The site on this target poses a mixed chemical problem. One face of a helix offers only small side chains, which give a binder little to grip, and arginines crowd its edge with positive charge and long, flexible chains. A binder has to cover the small residues closely and also find a good way to meet the arginines. The target is an iron-only hydrogenase system regulator from Bacteroidota, and the binder is a nanobody. Structures and outcomes here are all computed predictions; nothing has been measured at the bench.

Target sequence: MKEIRILGLLIIDRIKEAGQTQRLLTDNAAIIRSRLGFHEVTEATCSRTGVILLQLTGSSDQQDLLEASLRALRGVEVQRMRFEL

Starting nanobody, the first template: QVQLVESGGGLVQPGGSLRLSCAASGFTFTDYFMNWYRQVPGQGLEWVTSIEDDGDARYADSVKGRFTVSRDNPKSTVSLQMNSLKPEDTGVYYCMALYLGGKASAHWGQGTQVTVSS

Computed backbone of the complex, before any changes:
């Protein structure tokens, strides 16, 4: 069954967690068709919130592994959007 | 020889409870995040819950408050207590061990059937 998977990542905590997120995205670049990042610049110095949207490709096994790896990171919340084709 | 063997599935009425168990062998259990996934008829593979080596657990919104995951590191087992079961919980439940200490990799069990029906 063909499907399109989009992952929404909310990065709400530490700058330390951002490094592991970027490593996973780099290691899985072959199955990331598109990515789009947002964050707001604020005067608050204590928090740094970002959102990343990933449109995935590749096999279901590759997508499942990437999603599971991202969900395991502290300070990253993952939401899946799924479209059947 | 890595093995993950799920057990505890079965037929239960709506509102009932089941406890799944997953016995792990062939790898260093405490290096792995343990996960439960389910294959629901007519849908893809769905993440249910994860538990870190230190016992910190996370749950899908659809099961929060009803399911509880736990692990017993000395016995290399992970368990899933499922309460207040609904027909939509019907599916094949898979145990999965996730390694992130280098290049990410996963081991999957064979699955155990859970059927919630009157």
């Amino acid at each position: 069954m063909k499907e399109i998977r989009i992952l929404g990542l909310l990065i709400i905590d530490r700058i330390k967690e951002a490094g592991q997120t970027q490593r996973l995205l780099t290691d899985n670049a072959a199955i990331i068709r598109s990515r789009l990042g947002f964050h707001e610049v604020t005067e608050a110095t204590c928090s740094r919130t970002g959102v990343i949207l990933l449109q995935l490709t590749g096999s279901s096994d590759q997508q499942d592994l990437l999603e599971a790896s991202l969900r395991a990171l502290r300070g990253v919340e993952v939401q899946r959007m799924r479209f059947e084709l | 020889q890595v093995q993950l063997v799920e057990s505890g599935g079965g037929l239960v009425q709506p509102g009932g409870s089941l406890r799944l168990s997953c016995a792990a062998s062939g790898f260093t259990f405490t290096d792995y995040f343990m996960n439960w996934y389910r294959q629901v008829p007519g849908q893809g593979l769905e993440w249910v819950t994860s538990i870190e080596d230190d016992g910190d657990a996370r749950y899908a919104d659809s099961v929060k408050g009803r399911f509880t995951v736990s692990r017993d590191n000395p016995k290399s087992t992970v368990s899933l207590q499922m309460n207040s079961l609904k027909p939509e919980d019907t599916g094949v439940y898979y145990c999965m061990a996730l390694y992130l200490g280098g290049k990410a990799s996963a081991h999957w069990g064979q699955g155990t059937q859970v059927t919630v029906s009157s």

Residues are numbered sequentially along each chain as shown, not by an antibody numbering scheme.

In the modelled starting complex, three CDR3 residues of the nanobody lie along the target helix: L98 against A68, L100 against S69, and A104 against L65. F33 in CDR1 covers A72. In CDR2, E52 and D54 form salt bridges with R74, while the side chain of R58 hydrogen-bonds to the backbone of R71, A72 and L73. Two framework residues complete the interface: W47 rests on R71, and the backbone of L45 hydrogen-bonds to R80.

The first mutant carries R58M. R58 is the CDR2 residue whose side chain holds the target backbone from R71 to L73. Predicted binding is weaker, and the template stays as it is. M58 has no reliably modelled position. Methionine cannot form the hydrogen bonds that arginine makes here, which probably accounts for the loss.

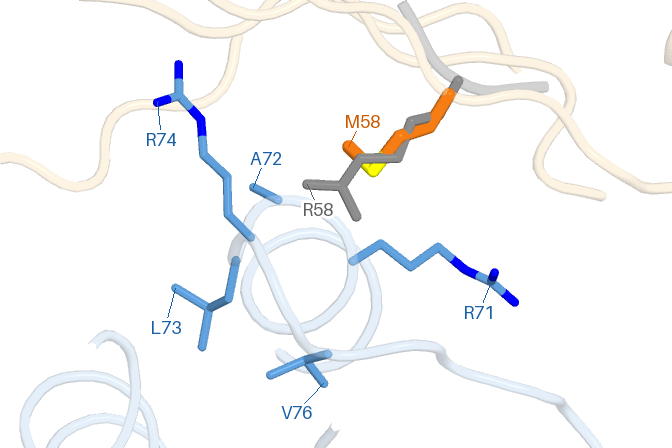
Close-up of R58M, with the old side chain in gray, the new one in orange and the target's R71, A72, L73, R74 and V76 in blue. The close-ups each come from a single predicted structure, whose polar contacts are dashed; the description keeps to bonds found in a majority of the models.

The next substitution is F33L, in CDR1, where the phenylalanine sits against A72 of the target. It is predicted to be severely damaging, and the template is kept. The model gives no dependable placement for L33. Leucine is shorter than phenylalanine and may cover the small alanine less well.

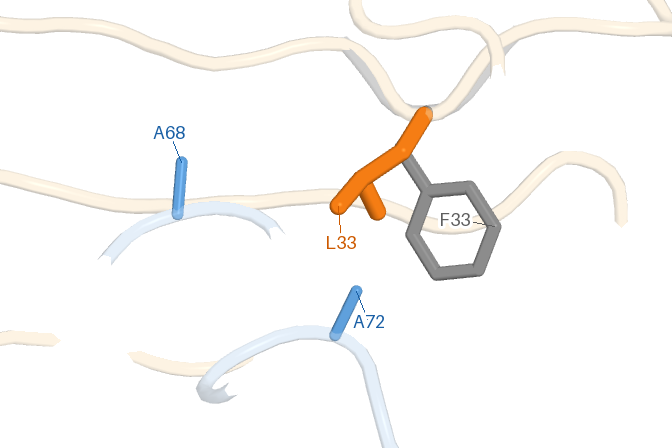
Close-up of F33L, laid onto the earlier design's pose, with target residues A68 and A72.

Four substitutions then arrive together: E52D + R58Y + L100G + G102K. In the template, E52 pairs with R74, R58 hydrogen-bonds to the backbone of R71, A72 and L73, L100 lies on S69, and G102 only grazes the target's R23. The combined mutant is far inferior by the score and is not carried forward. None of the four new residues is placed with confidence. Three established contacts are disturbed at once, so the large predicted loss cannot be assigned to any one of them.

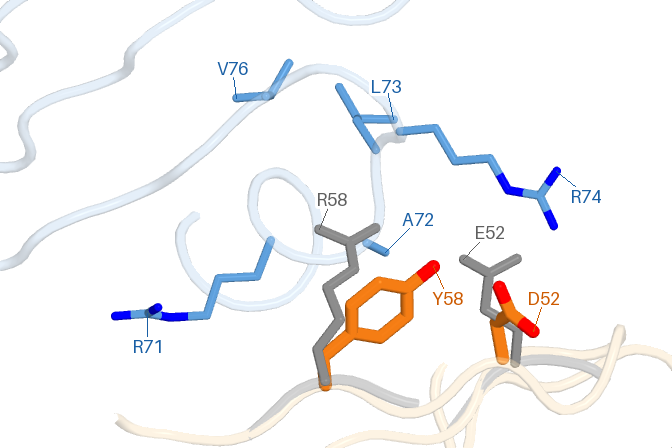
Close-up of R58Y and E52D, laid onto the earlier design's pose, with target residues R71, A72, L73, R74 and V76.

D54E changes one acid for another in CDR2, at a residue that forms a salt bridge with R74. The substitution is predicted to be tolerated, with affinity about level, so the template does not change. E54 no longer keeps a steady contact with the target. E52 still supplies negative charge to R74, which may be why the lost salt bridge costs so little.

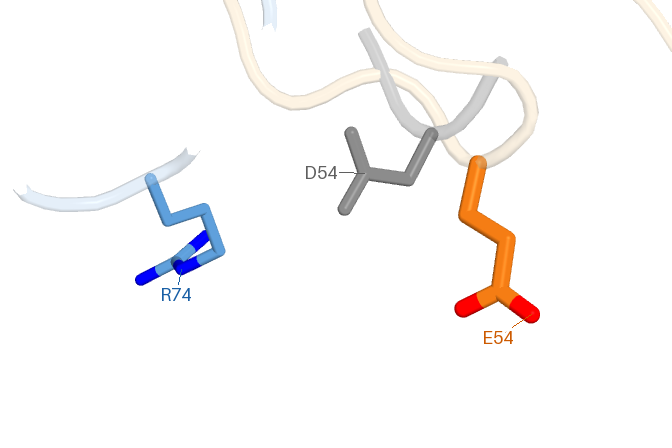
Close-up of D54E beside target residue R74.

D56W is also in CDR2. D56 makes only slight contact with R74 in the template, despite its favorable charge. Predicted binding is stronger, and this mutant becomes the new template. W56 now lies against R74, and E52 gains packing on the same arginine. A broad aromatic ring can cover the long arginine side chain, a likely source of the gain.

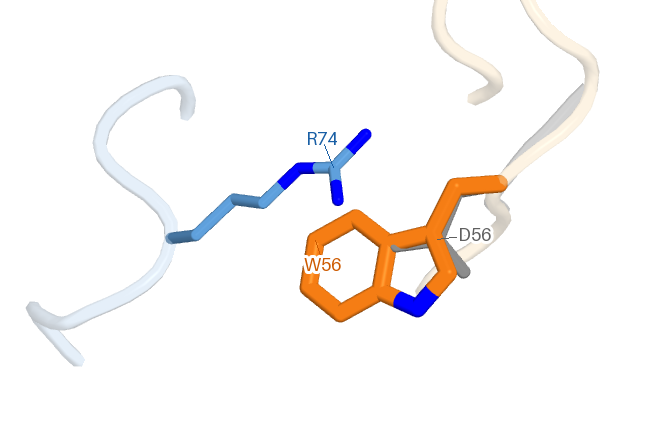
Close-up of D56W beside target residue R74.

From the W56 template, S105R tests a CDR3 position where serine just brushes L65 of the target. The score is essentially unchanged, and the template stays. R105 touches L65 as lightly as the serine did. The side chain is much larger and now charged, but it seems to find no partner, which fits the flat result.

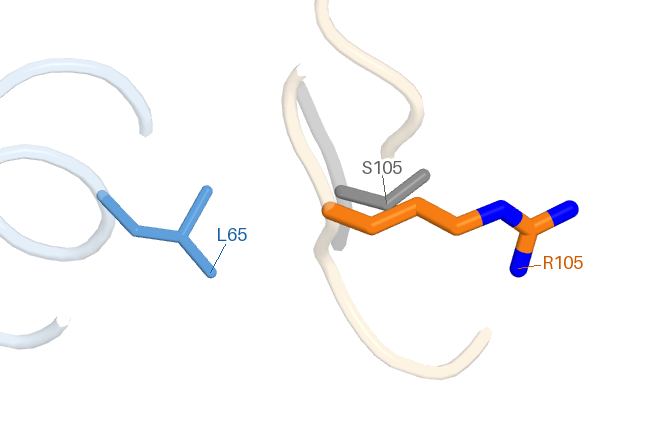
Close-up of S105R beside target residue L65.

The following mutant combines F33Y + W56D + A57T + G102A. F33 covers A72 and W56 lies on R74, while A57 and G102 have no steady contact with the target. The combination is expected to reduce affinity, and the template is retained. Y33 still covers A72, but D56 holds no steady contact, E52 loses its packing on R74, and T57 and A102 add nothing. The missing aromatic surface over R74 is a plausible contributor, though the four changes cannot be separated.

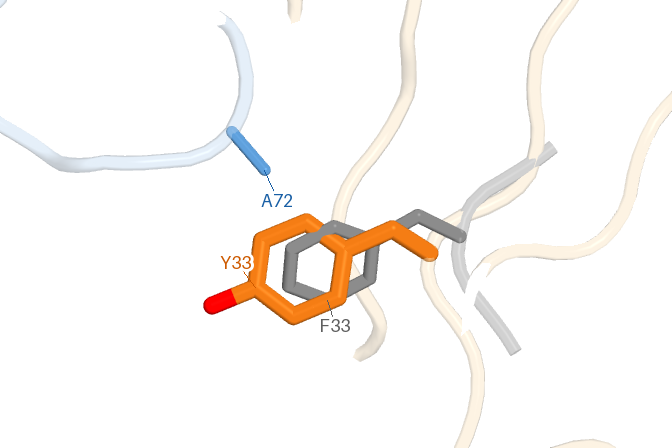
Close-up of F33Y beside target residue A72.

F33M returns to the CDR1 position as a single substitution, again replacing the ring that sits on A72. This time the prediction shows no real difference, and the template is unchanged. M33 also covers A72, although R58 gives up its own packing there. Methionine is nonpolar and longer than leucine, so it may reach the alanine where L33 does not.

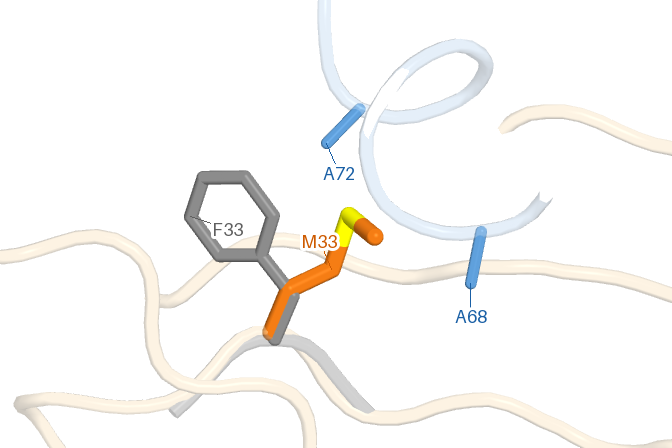
Close-up of F33M beside target residues A68 and A72.

S105T adds a methyl group to the CDR3 serine that skims L65. Predicted affinity holds steady, and the mutant is not adopted. T105 meets L65 just as lightly, and R58 again loses its packing on A72. So small a change at the rim of the interface would be expected to matter little.

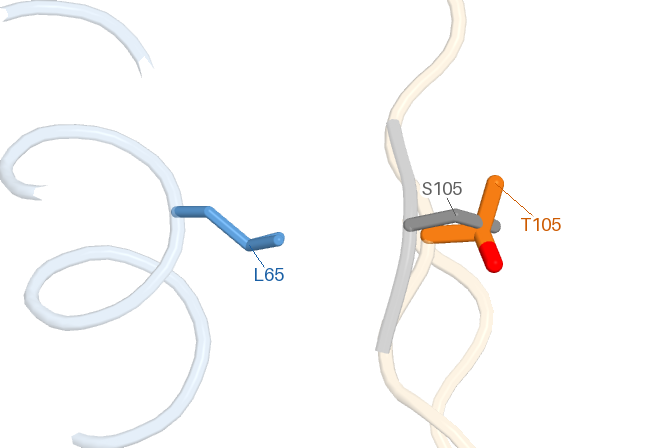
Close-up of S105T beside target residue L65.

L98I changes only the shape of a nonpolar CDR3 side chain, one that rests on A68 of the target helix. The mutant is inferior by the score, and L98 remains in the template. I98 packs on both A68 and S69, while R58 loses its packing on A72. The contacts do not explain the drop, since the same R58 loss accompanies level results in F33M and S105T. Isoleucine, which branches closer to the backbone, may simply fit this spot less well.

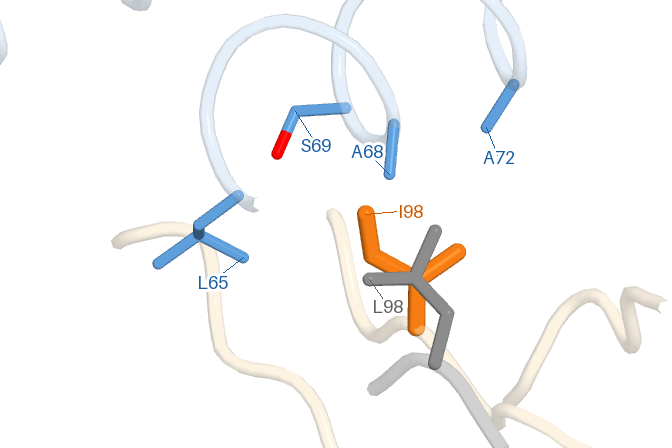
Close-up of L98I beside target residues L65, A68, S69 and A72.

D54L removes the negative charge from the CDR2 residue that bridges to R74. The substitution is predicted to be neutral, and the template stands. L54 has no steady contact with the target. As with D54E, the salt bridge disappears without a predicted penalty, perhaps because E52 still engages R74.

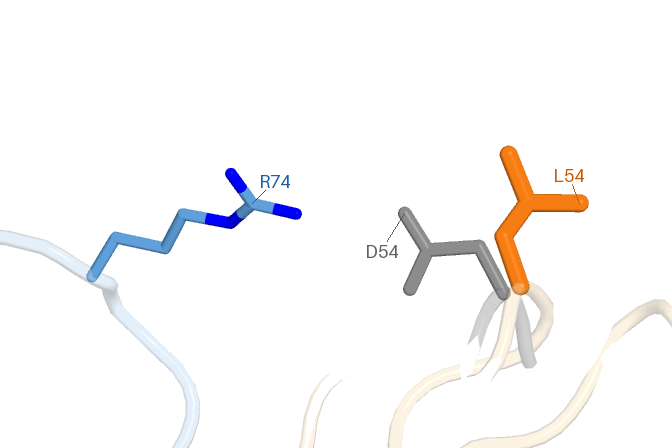
Close-up of D54L beside target residue R74.

L100G strips away the CDR3 side chain that lies on S69. A large predicted loss follows, and the template is kept. No trustworthy position emerges for G100. Glycine offers no side chain to cover the helix and makes the loop more flexible, and either effect could contribute.

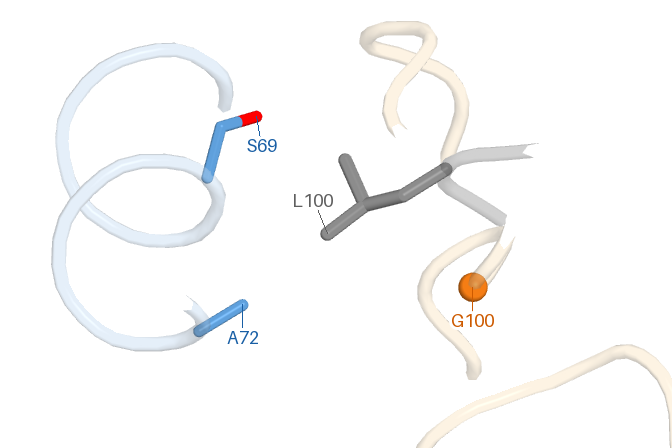
Close-up of L100G, laid onto the earlier design's pose, with target residues S69 and A72.

L100D keeps a side chain at the same position but makes it short and charged. This substitution too is predicted to be strongly damaging, so L100 remains. The placement of D100 is uncertain in the model. An aspartate gives up the nonpolar surface that leucine provides, and its charge is poorly suited to replacing that kind of contact.

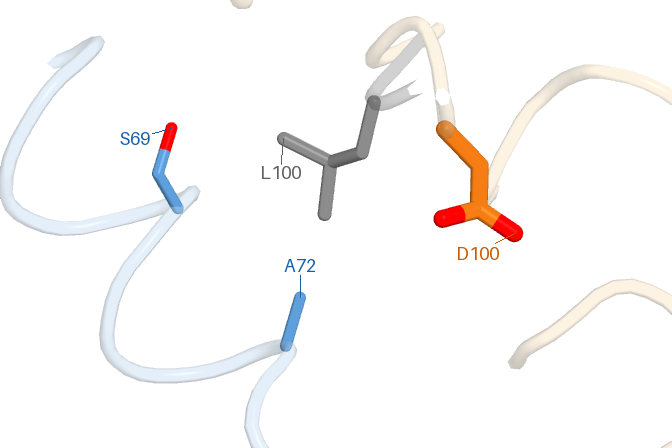
Close-up of L100D beside target residues S69 and A72.

E52Y replaces the CDR2 glutamate that both packs on R74 and forms a salt bridge with it. The substitution is predicted to be advantageous, and the mutant becomes the template. The side chain of Y52 hydrogen-bonds to the backbone of R71 and A72 and packs on A72 and R74. Nearby, R58 gains hydrogen bonds to the backbone of R74 and V76, and L100 gains packing on A72; R58's packing on A72 and A104's on L65 are lost. Tyrosine combines an aromatic ring with a polar hydroxyl, so it can cover the helix and hydrogen-bond to its backbone, which probably outweighs the lost charge pair.

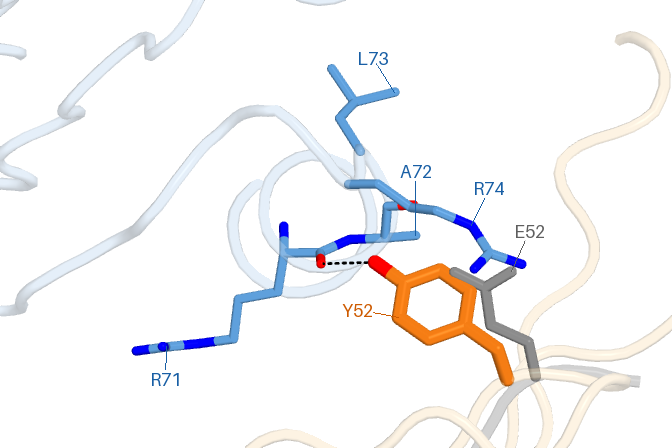
Close-up of E52Y beside target residues R71, A72, L73 and R74.

Four substitutions are next made on the Y52 template: T30S + Y52W + W56D + A104R. T30 has no steady contact, Y52 has the packing and hydrogen bonds just described, W56 lies on R74, and A104 just touches L65 and S69. The combined mutant is superior by the score and replaces the template. W52 packs on A72 and R74 and hydrogen-bonds to the backbone of A72. D56 now forms a salt bridge with R74, and R104 packs on S69, while S30 stays out of contact. L100 loses its packing on S69 and A72. One reading is that W52 supplies aromatic cover for R74 and leaves D56 free to pair with its charge, but the gain belongs to the set and no single substitution can claim it.

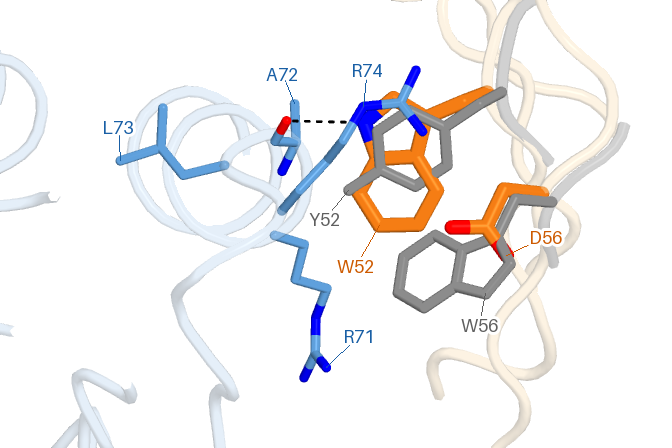
Close-up of Y52W and W56D beside target residues R71, A72, L73 and R74.

L98P returns to the CDR3 leucine on A68, now within the W52 template. Predicted binding is much weaker, and the template is unchanged. P98 cannot be placed reliably. Proline restricts the backbone, so it may disturb the loop as well as remove the leucine side chain.

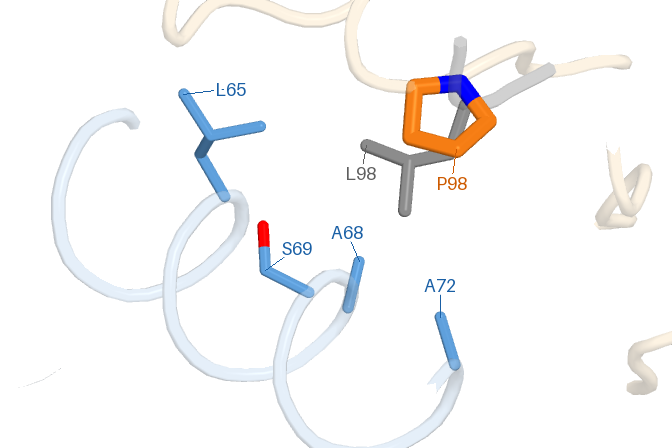
Close-up of L98P beside target residues L65, A68, S69 and A72.

L98A keeps the position nonpolar but cuts the side chain down to a methyl group. It is expected to reduce affinity sharply, and L98 stays once more. A98 has no well-defined pose. Alanine facing the equally small A68 probably leaves too little surface in contact.

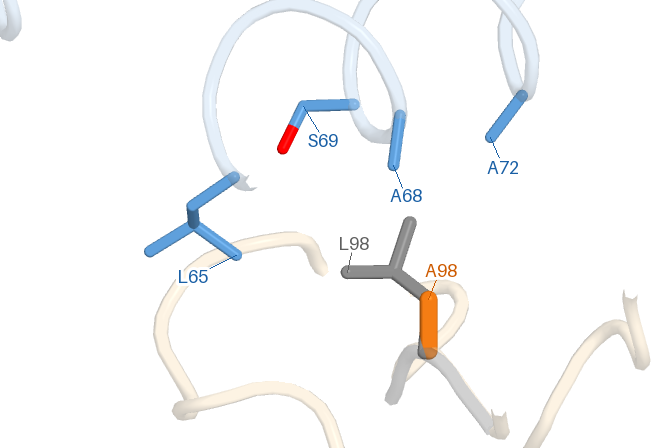
Close-up of L98A, laid onto the earlier design's pose, with target residues L65, A68, S69 and A72.

Another combined mutant carries F33H + D54S + L100F + S105A. In this template, F33 packs on R71 and A72, D54 pairs with R74, L100 only lightly touches A72, and S105 skims L65. The outcome is a large predicted loss, and the template is retained. None of the four new side chains has a confident position. Histidine is more polar than phenylalanine and may suit the contact with A72 less well, but the effects of the four changes cannot be told apart.

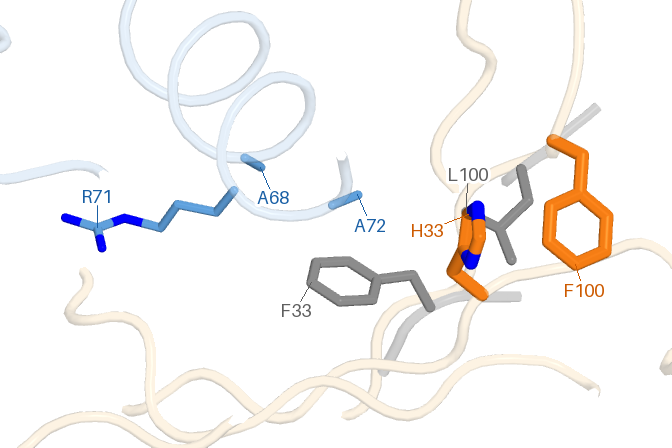
Close-up of F33H and L100F beside target residues A68, R71 and A72.

The best design of the series is therefore the mutant built with T30S + Y52W + W56D + A104R. It differs from the starting nanobody at three positions, S30, W52 and R104, because residue 56 has returned to its original aspartate. It is predicted to be far superior to the start, though its modelled interface carries only moderate confidence.

Best design: QVQLVESGGGLVQPGGSLRLSCAASGFTFSDYFMNWYRQVPGQGLEWVTSIWDDGDARYADSVKGRFTVSRDNPKSTVSLQMNSLKPEDTGVYYCMALYLGGKRSAHWGQGTQVTVSS

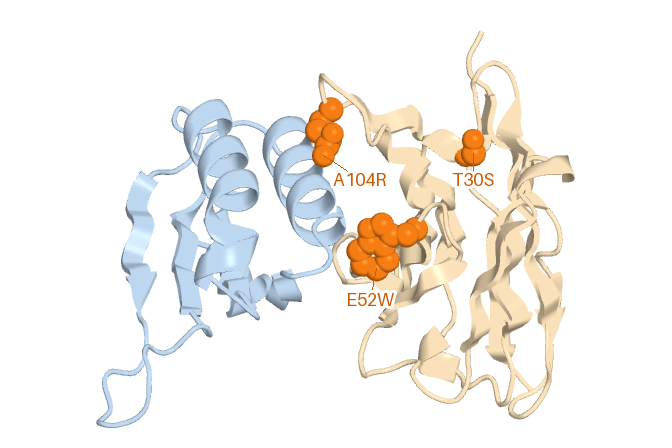
The whole final complex, with the target in pale blue, the binder in pale orange, and the side chains that differ from the start shown as orange spheres.

In this final model, W52 covers A72 and R74, and D53, D54 and D56 all form salt bridges with R74. The side chain of R58 hydrogen-bonds to the backbone of R74. F33 packs on R71 and A72, L98 on A68, and R104 on S69. W47 still rests on R71, and the backbone of L45 still hydrogen-bonds to R80.

For the small helix residues, the predictions favor nonpolar side chains with enough reach. Position 98 wants leucine against A68: isoleucine is worse, and alanine and proline are far worse. Position 33 wants a long nonpolar side chain over A72. Phenylalanine serves, methionine matches it, and leucine falls well short; tyrosine and histidine appear only in losing combinations, so their own effects remain unknown. At position 100, glycine and aspartate are both strongly disfavored alone. Leucine is the safer choice there, even though its contact with the helix is slight in the final model.

For the arginine edge, the predictions favor an aromatic residue at position 52 that packs on A72 and R74 and hydrogen-bonds to the target backbone. Tyrosine earns this on its own, while tryptophan's support comes from a combination. Position 58 wants arginine for its hydrogen bonds to the backbone; methionine is worse, and tyrosine is seen only in a losing set. Position 56 appears to depend on its surroundings: tryptophan helps when E52 is present, whereas aspartate belongs to the winning set that has W52. Acids around R74 make sensible charge partners, but no single one need be essential, since D54 can become glutamate or leucine without predicted cost.

At the rim, position 105 accepts arginine or threonine with little effect, so it offers little to gain. R104 contacts S69 in the best design, but its separate value is untested. The main things to avoid are shortening the nonpolar side chains at 33 and 98, removing or charging the one at 100, and giving up the hydrogen-bonding arginine at 58.